User: The target is the sugar 3,4-ketoisomerase QdtA cupin domain-containing protein from Cytophagales.

Target sequence: MNHPEPHLLSFKQINNVEGVLISTQDEKGLPFTAKRVFWVMNTTPNSERGGHAHHTTQELMTVLRGTVRIDTETAQGTESFLLDAPTMGLYIPPYCWIKVFPTPDAILCCMASTVYDEADYLRDYPAFKHVIHQQATSK

Starting minibinder: NPGDSYIILDLQWEFMEDGSIKAELTGKASDDLEEEAKEIMDFIAEELRASFGNIDLKTSLIVEPN

In silico complex, binder last:
């Protein structure tokens, strides 16, 4: 099945005297059923995270606090996204190479469509480029 | 990376055919943040076990030198 390119999603925010609730459920919802959530926090300034793609896993990245820049690459090209509010999420399809640059105060939250499986990771950039080149020339 | 500080928490789950939940909470932290990671993980585990009577939750923490 073809997946959409990386793109931003917006989530509903509800404010009241008890606090702020942000929900993935009410608008369009997540574009996949989540099987895993992970958080990355308290990172060294200017550290790069990511440096991989997935064969099958879809992800939705959001920032609970702070700011995160995410650089993406697919067969269609490259794009950079900025997450600076918890109502923003970045959809990441399979075969999308990411580099992630959180601010030190950032709390990155990522929902994933599969459980953790190291075999699903593409961590070798030349191998990734080979795969997406085949996709671009295959028809 | 040596010298880097971080906490990474990872929760994954599966709904079993009998209606139970099998879940795994895994932490990975630089050693300068070990105690903070433990406190966060213990809180999450306590809340999950309190909220879901049918959860089989495993926890683990990997600590790496900073």
């Amino acid at each position: 099945m073809n997946h959409p390119e990386p793109h931003l999603l917006s989530f509903k925010q509800i404010n009241n005297v008890e606090g702020v609730l942000i929900s993935t459920q009410d608008e369009k919802g997540l574009p996949f059923t989540a099987k895993r959530v992970f958080w990355v926090m308290n990172t060294t300034p200017n550290s790069e995270r990511g440096g991989h793609a997935h064969h099958t896993t879809q992800e939705l990245m959001t920032v609970l606090r702070g700011t995160v820049r995410i650089d993406t690459e697919t067969a269609q090209g490259t794009e950079s996204f900025l997450l600076d509010a918890p109502t923003m999420g970045l959809y990441i399809p399979p075969y999308c190479w990411i580099k992630v640059f959180p601010t030190p105060d950032a709390i990155l939250c990522c929902m994933a469509s599969t459980v953790y499986d190291e075999a699903d990771y593409l961590r070798d950039y030349p191998a990734f480029k080979h795969v997406i080149h085949q996709q671009a020339t295959s028809k | 990376n040596p010298g880097d500080s971080y906490i990474i928490l990872d929760l994954q789950w599966e709904f079993m055919e009998d209606g139970s939940i099998k879940a795994e909470l895994t932490g990975k932290a630089s050693d300068d943040l070990e105690e903070e990671a433990k406190e966060i993980m213990d809180f999450i585990a306590e809340e999950l076990r309190a909220s879901f009577g049918n959860i089989d939750l495993k926890t683990s923490l990997i600590v790496e030198p900073n």

All structures and binding outcomes here rest on computed predictions of the interface, not on measurements.

The first step mutates the binder's D to E at position 4. What happens?

Reply: Expected affinity stays about the same. In this loop, D4 only grazes the target's T44 and S47. The longer E4 rests against T44, but binder Y6 loses its packing on target R49. The mutation is not kept.

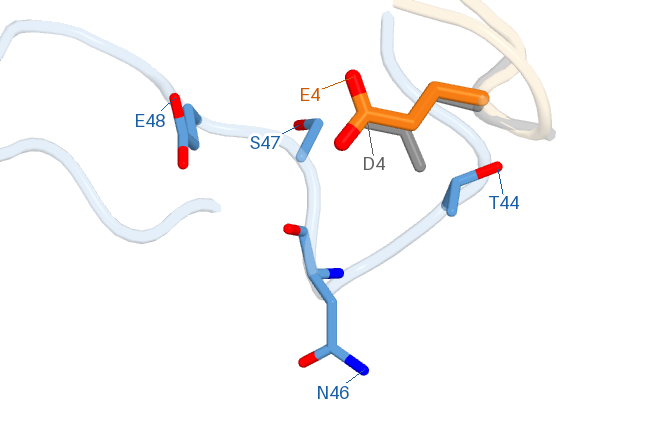
D to E at position 4 near target T44 and S47, with the old side chain gray, the new one orange and target residues blue. These views use one predicted model apiece and draw its polar contacts as dashes; the text goes by what most predictions agree on, which may be fewer bonds.

User: What about W to E at position 13?

Reply: That is expected to reduce affinity sharply, so W13 stays. From the binder's first strand, it packs against target K35, R36 and V37 and forms a backbone hydrogen bond with K35. The variant has no reliable pose, probably because a small, charged side chain cannot replace the broad ring.

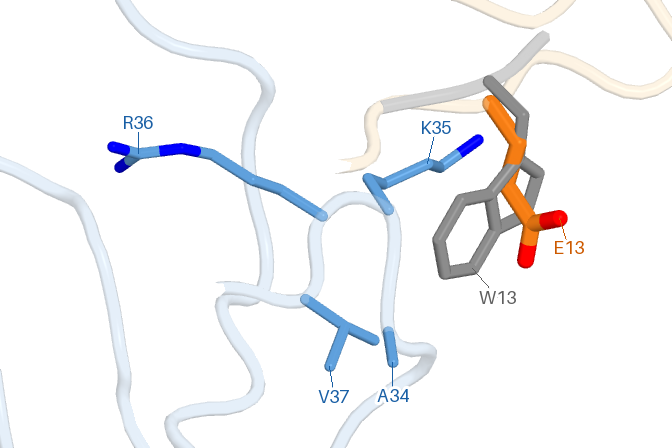
W to E at position 13, beside target K35, R36 and V37.

User: And Y to G at position 6?

Reply: Little change in affinity is expected. Glycine gives up this loop residue's packing on target R49 but retains the backbone hydrogen bond with N42, suggesting that the ring is dispensable. The working design is unchanged.

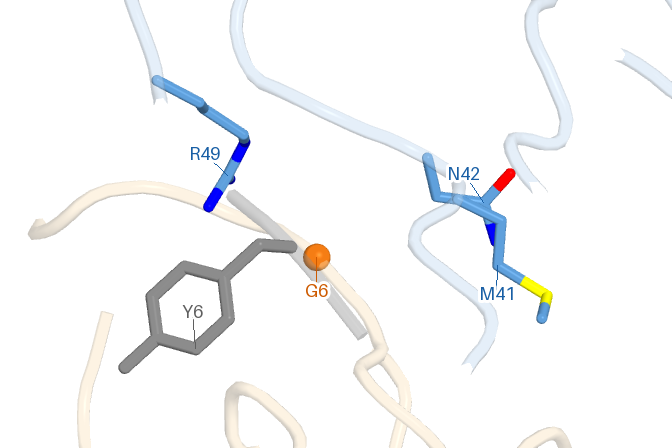
Y to G at position 6, near target N42 and R49.

User: Next, Y to R at position 6 with L to R at position 9?

Reply: A large reduction in affinity is expected, and neither is kept. Y6 lay against target R49, and L9, in the first strand, against W39 and M41. No trustworthy pose remains. Arginine might repel R49 or suit the hydrophobic patch poorly, but the effects cannot be separated.

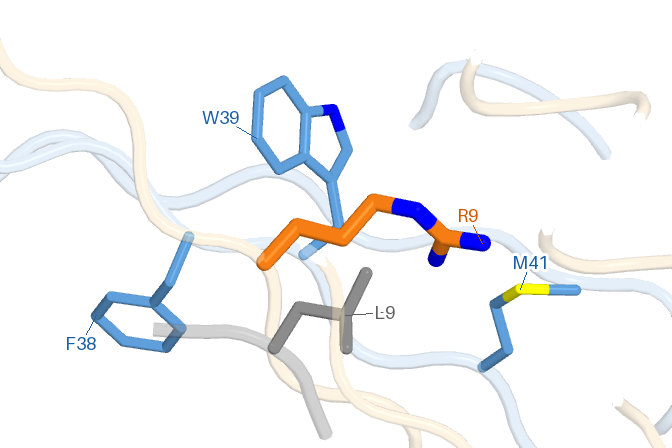
L to R at position 9, by target W39 and M41.

User: How about S to F at position 5 and Q to W at position 12?

Reply: Together they are expected to leave affinity roughly level. In the loop, F5 preserves serine's backbone bonding to target T44 and adds packing from N42 through P45. In the strand, W12 still contacts target R36 and V115 but loses glutamine's hydrogen bond to the Y116 backbone. Gain and loss may cancel, and neither mutation carries forward.

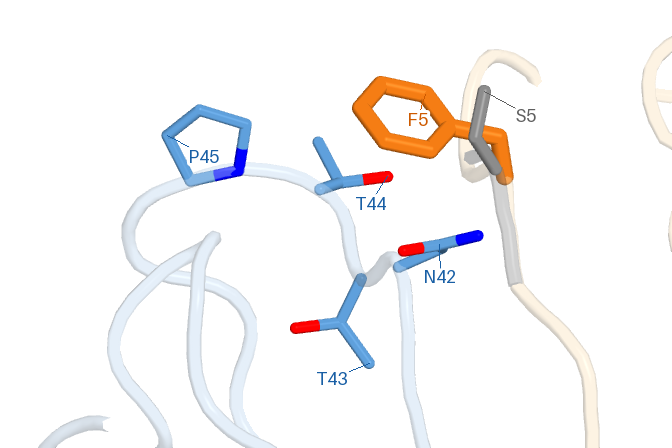
S to F at position 5, alongside target N42, T43, T44 and P45.

User: What does S to Q at position 5 do?

Reply: It is expected to make little difference to affinity, so S5 remains. Both residues bond to target T44 through the backbone, which probably makes the side chain secondary.

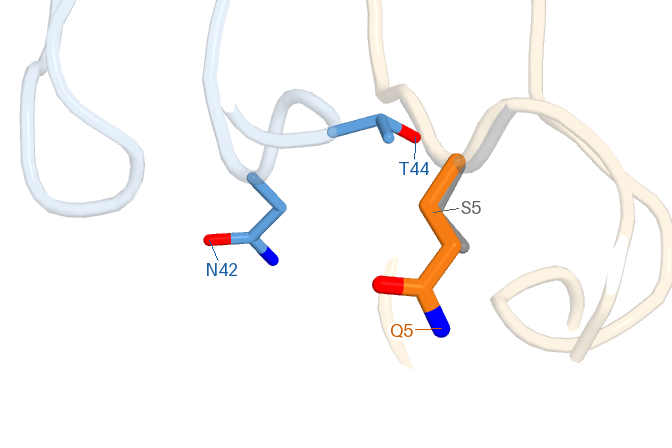
S to Q at position 5, near target N42 and T44.

User: Now Y to W at position 6, L to I at position 9 and K to E at position 38?

Reply: No real shift in affinity is expected, and the set is dropped. W6 loses the backbone bond to target N42 and only brushes M41 and R49. I9 holds on to target W39 but not M41, and binder D10 stops packing on target R36. Position 38, in the binder's first helix, makes no lasting contact either way.

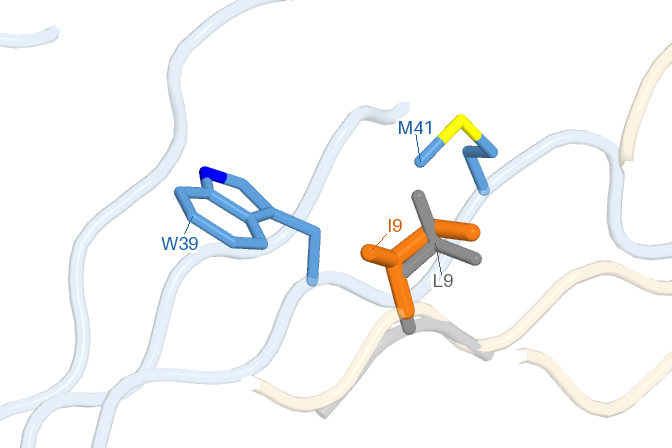
L to I at position 9, next to target W39 and M41.

User: And L to I at position 9 with I to K at position 40?

Reply: This pair is expected to enhance affinity and enters the working design. I9 retains leucine's backbone bond to target W39 and its packing on W39 and M41. In the helix, K40 lies against target M41, which I40 hardly reached. Lysine's long carbon chain may help, though neither mutation is isolated.

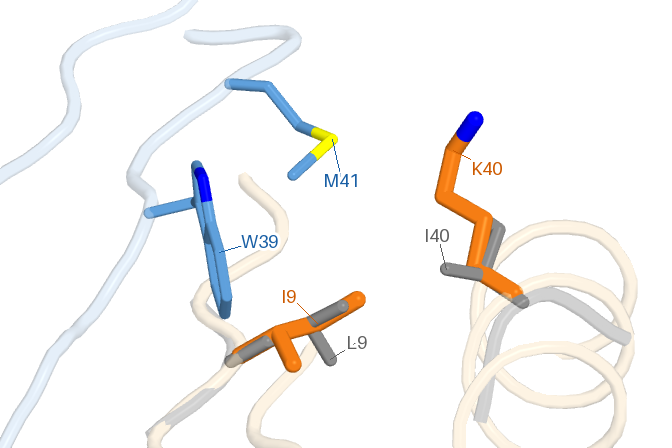
L to I at position 9 and I to K at position 40, with target W39 and M41.

User: What about Y to W at position 6, W to L at position 13 and K to L at position 40?

Reply: They are expected to reduce affinity greatly and are discarded. Y6 packed on target R49, W13 on A34 through V37, and K40 on M41, but the variant has no dependable pose. Losing W13 is a plausible cause given the glutamate result, although the other mutations may contribute.

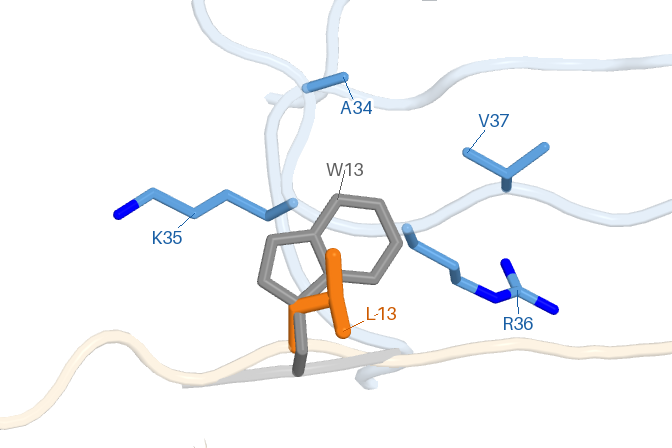
W to L at position 13, beside target A34, K35, R36 and V37.

User: And L to E at position 11?

Reply: Expected affinity falls steeply, so L11 stays. This strand residue packs on target V37 and pairs with its backbone. With glutamate the pose becomes uncertain, likely because burying a charge against valine is costly.

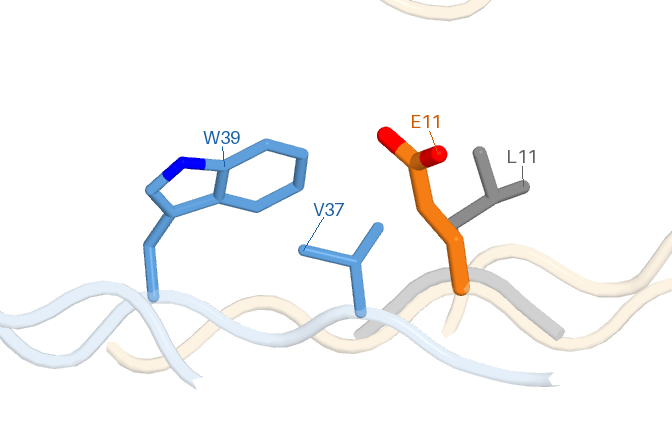
L to E at position 11, overlaid on the earlier design's pose near target V37 and W39.

User: Next, I to V at positions 7 and 8, with L to I at position 33?

Reply: These are expected to reduce affinity and are set aside. In the strand, I7 packed on target M41 and bonded to its backbone, while I8 packed on V40. The helix's L33 only skimmed target N42. Shorter valines may fill the interface less well, but without a reliable pose the cause is unclear.

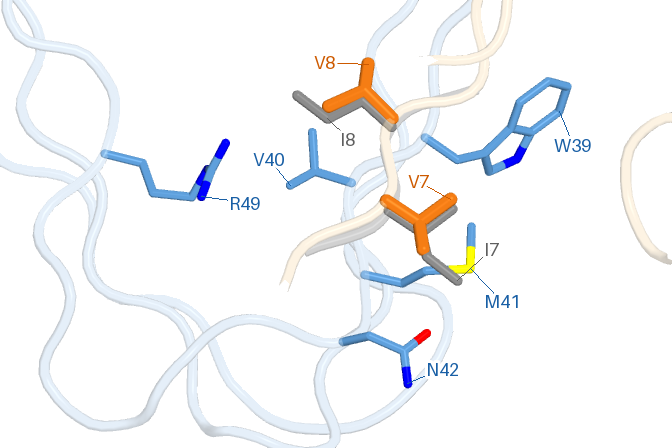
I to V at positions 7 and 8, near target V40 and M41.

User: How does L to Q at position 33 fare?

Reply: It is expected to enhance affinity, and the working design takes it. Leucine made only glancing contact with target N42, whereas glutamine hydrogen-bonds to it. A polar amide appears the better partner for this asparagine.

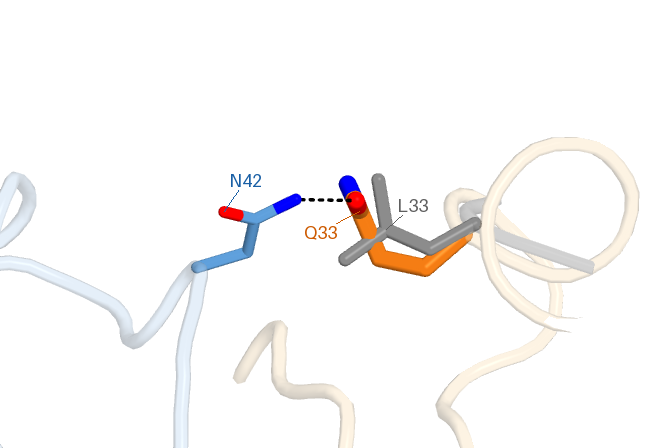
L to Q at position 33, beside target N42.

User: And M to K at the binder's position 41?

Reply: Enhanced affinity is expected, so K41 is kept. Neither side chain at this helix position touches the target steadily, and binder D10 loses its packing on target R36. The contacts do not explain the gain.

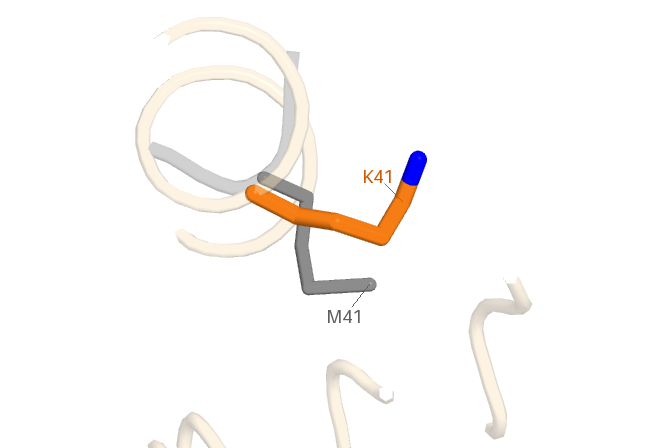
M to K at binder position 41, with no target residue close enough to draw.

User: What about Y to F at position 6, I to V at position 9 and K to I at position 40?

Reply: The combination is expected to reduce affinity severely and is not adopted. Y6 contacted target N42 and R49, I9 contacted W39, and K40 contacted M41. No credible pose survives. Valine may cover W39 too thinly, but no single mutation can be blamed.

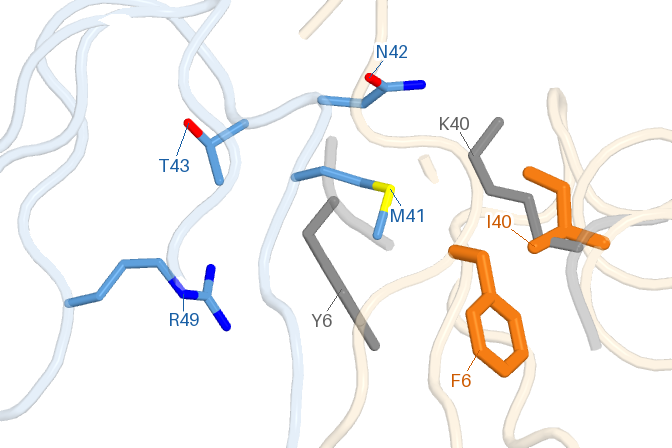
Y to F at position 6 and K to I at position 40, overlaid on the earlier design's pose near target M41, N42 and R49.

User: And E to R at the binder's position 36?

Reply: Reduced affinity is expected, so the working design stands. From the helix, glutamate hydrogen-bonds to target N42, which arginine scarcely touches. The lost bond need not be the cause, since a long, positive side chain may itself fit poorly here.

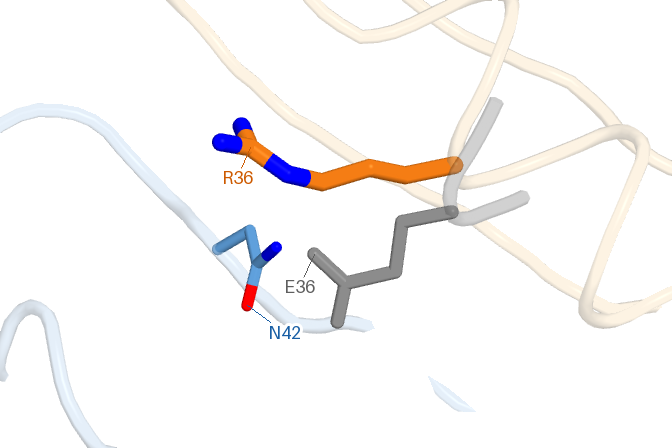
E to R at binder position 36, near target N42.

User: What about N to G at position 1, E to L at position 36 and K to I at position 40?

Reply: These are expected to enhance affinity, and all are kept. Position 1, in the opening loop, has no steady target contact before or after. L36 gives up the hydrogen bond to target N42, and I40 merely brushes target M41, where lysine packed. These thinner contacts do not account for the gain, but they suggest that neither the E36 bond nor K40 is essential.

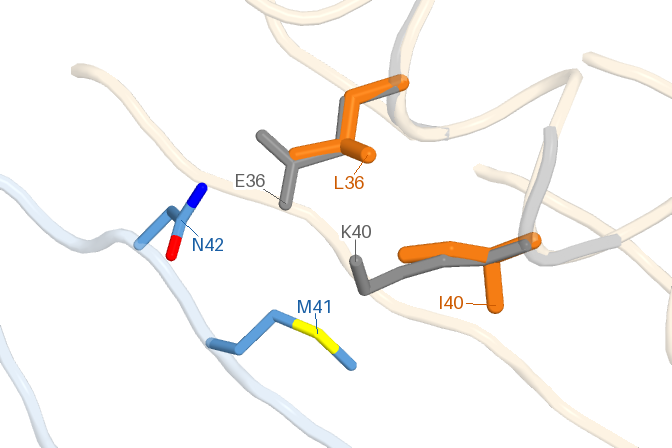
E to L at position 36 and K to I at position 40, near target M41 and N42.

User: Which design is best overall, and what does this target want?

Reply: The best is the current working design: GPGDSYIIIDLQWEFMEDGSIKAELTGKASDDQEELAKEIKDFIAEELRASFGNIDLKTSLIVEPN

Its interface is confidently modelled, and its expected affinity is far above the start's. It carries G1, I9, Q33, L36 and K41, with position 40 back to isoleucine.

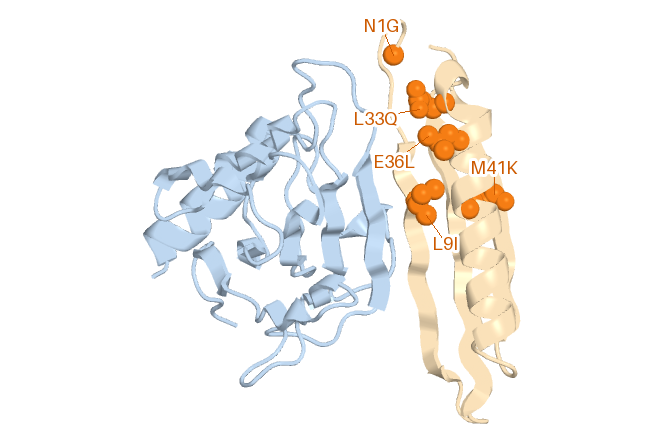
The whole final complex, with the target pale blue, the binder pale orange and side chains that differ from the start as orange spheres.

The predictions favor a binder strand that pairs with the target's backbone at K35, V37, W39 and M41. Its side chains are largely hydrophobic: I7 on target M41, I8 on V40, isoleucine or leucine at 9 on W39, L11 on V37, and the large ring of W13 across A34 to V37.

Polar contacts complete the interface. Binder D10 forms a salt bridge with target R36, Q12 bonds to the Y116 backbone, and Q33 bonds to N42. Binder loop positions 4 to 6 tolerate several side chains.

The predictions disfavor glutamate at binder positions 11 and 13 and arginine at 36. Leucine at 13, arginine at 9 and valine at 7, 8 or 9 also look risky, though those appear only alongside other mutations.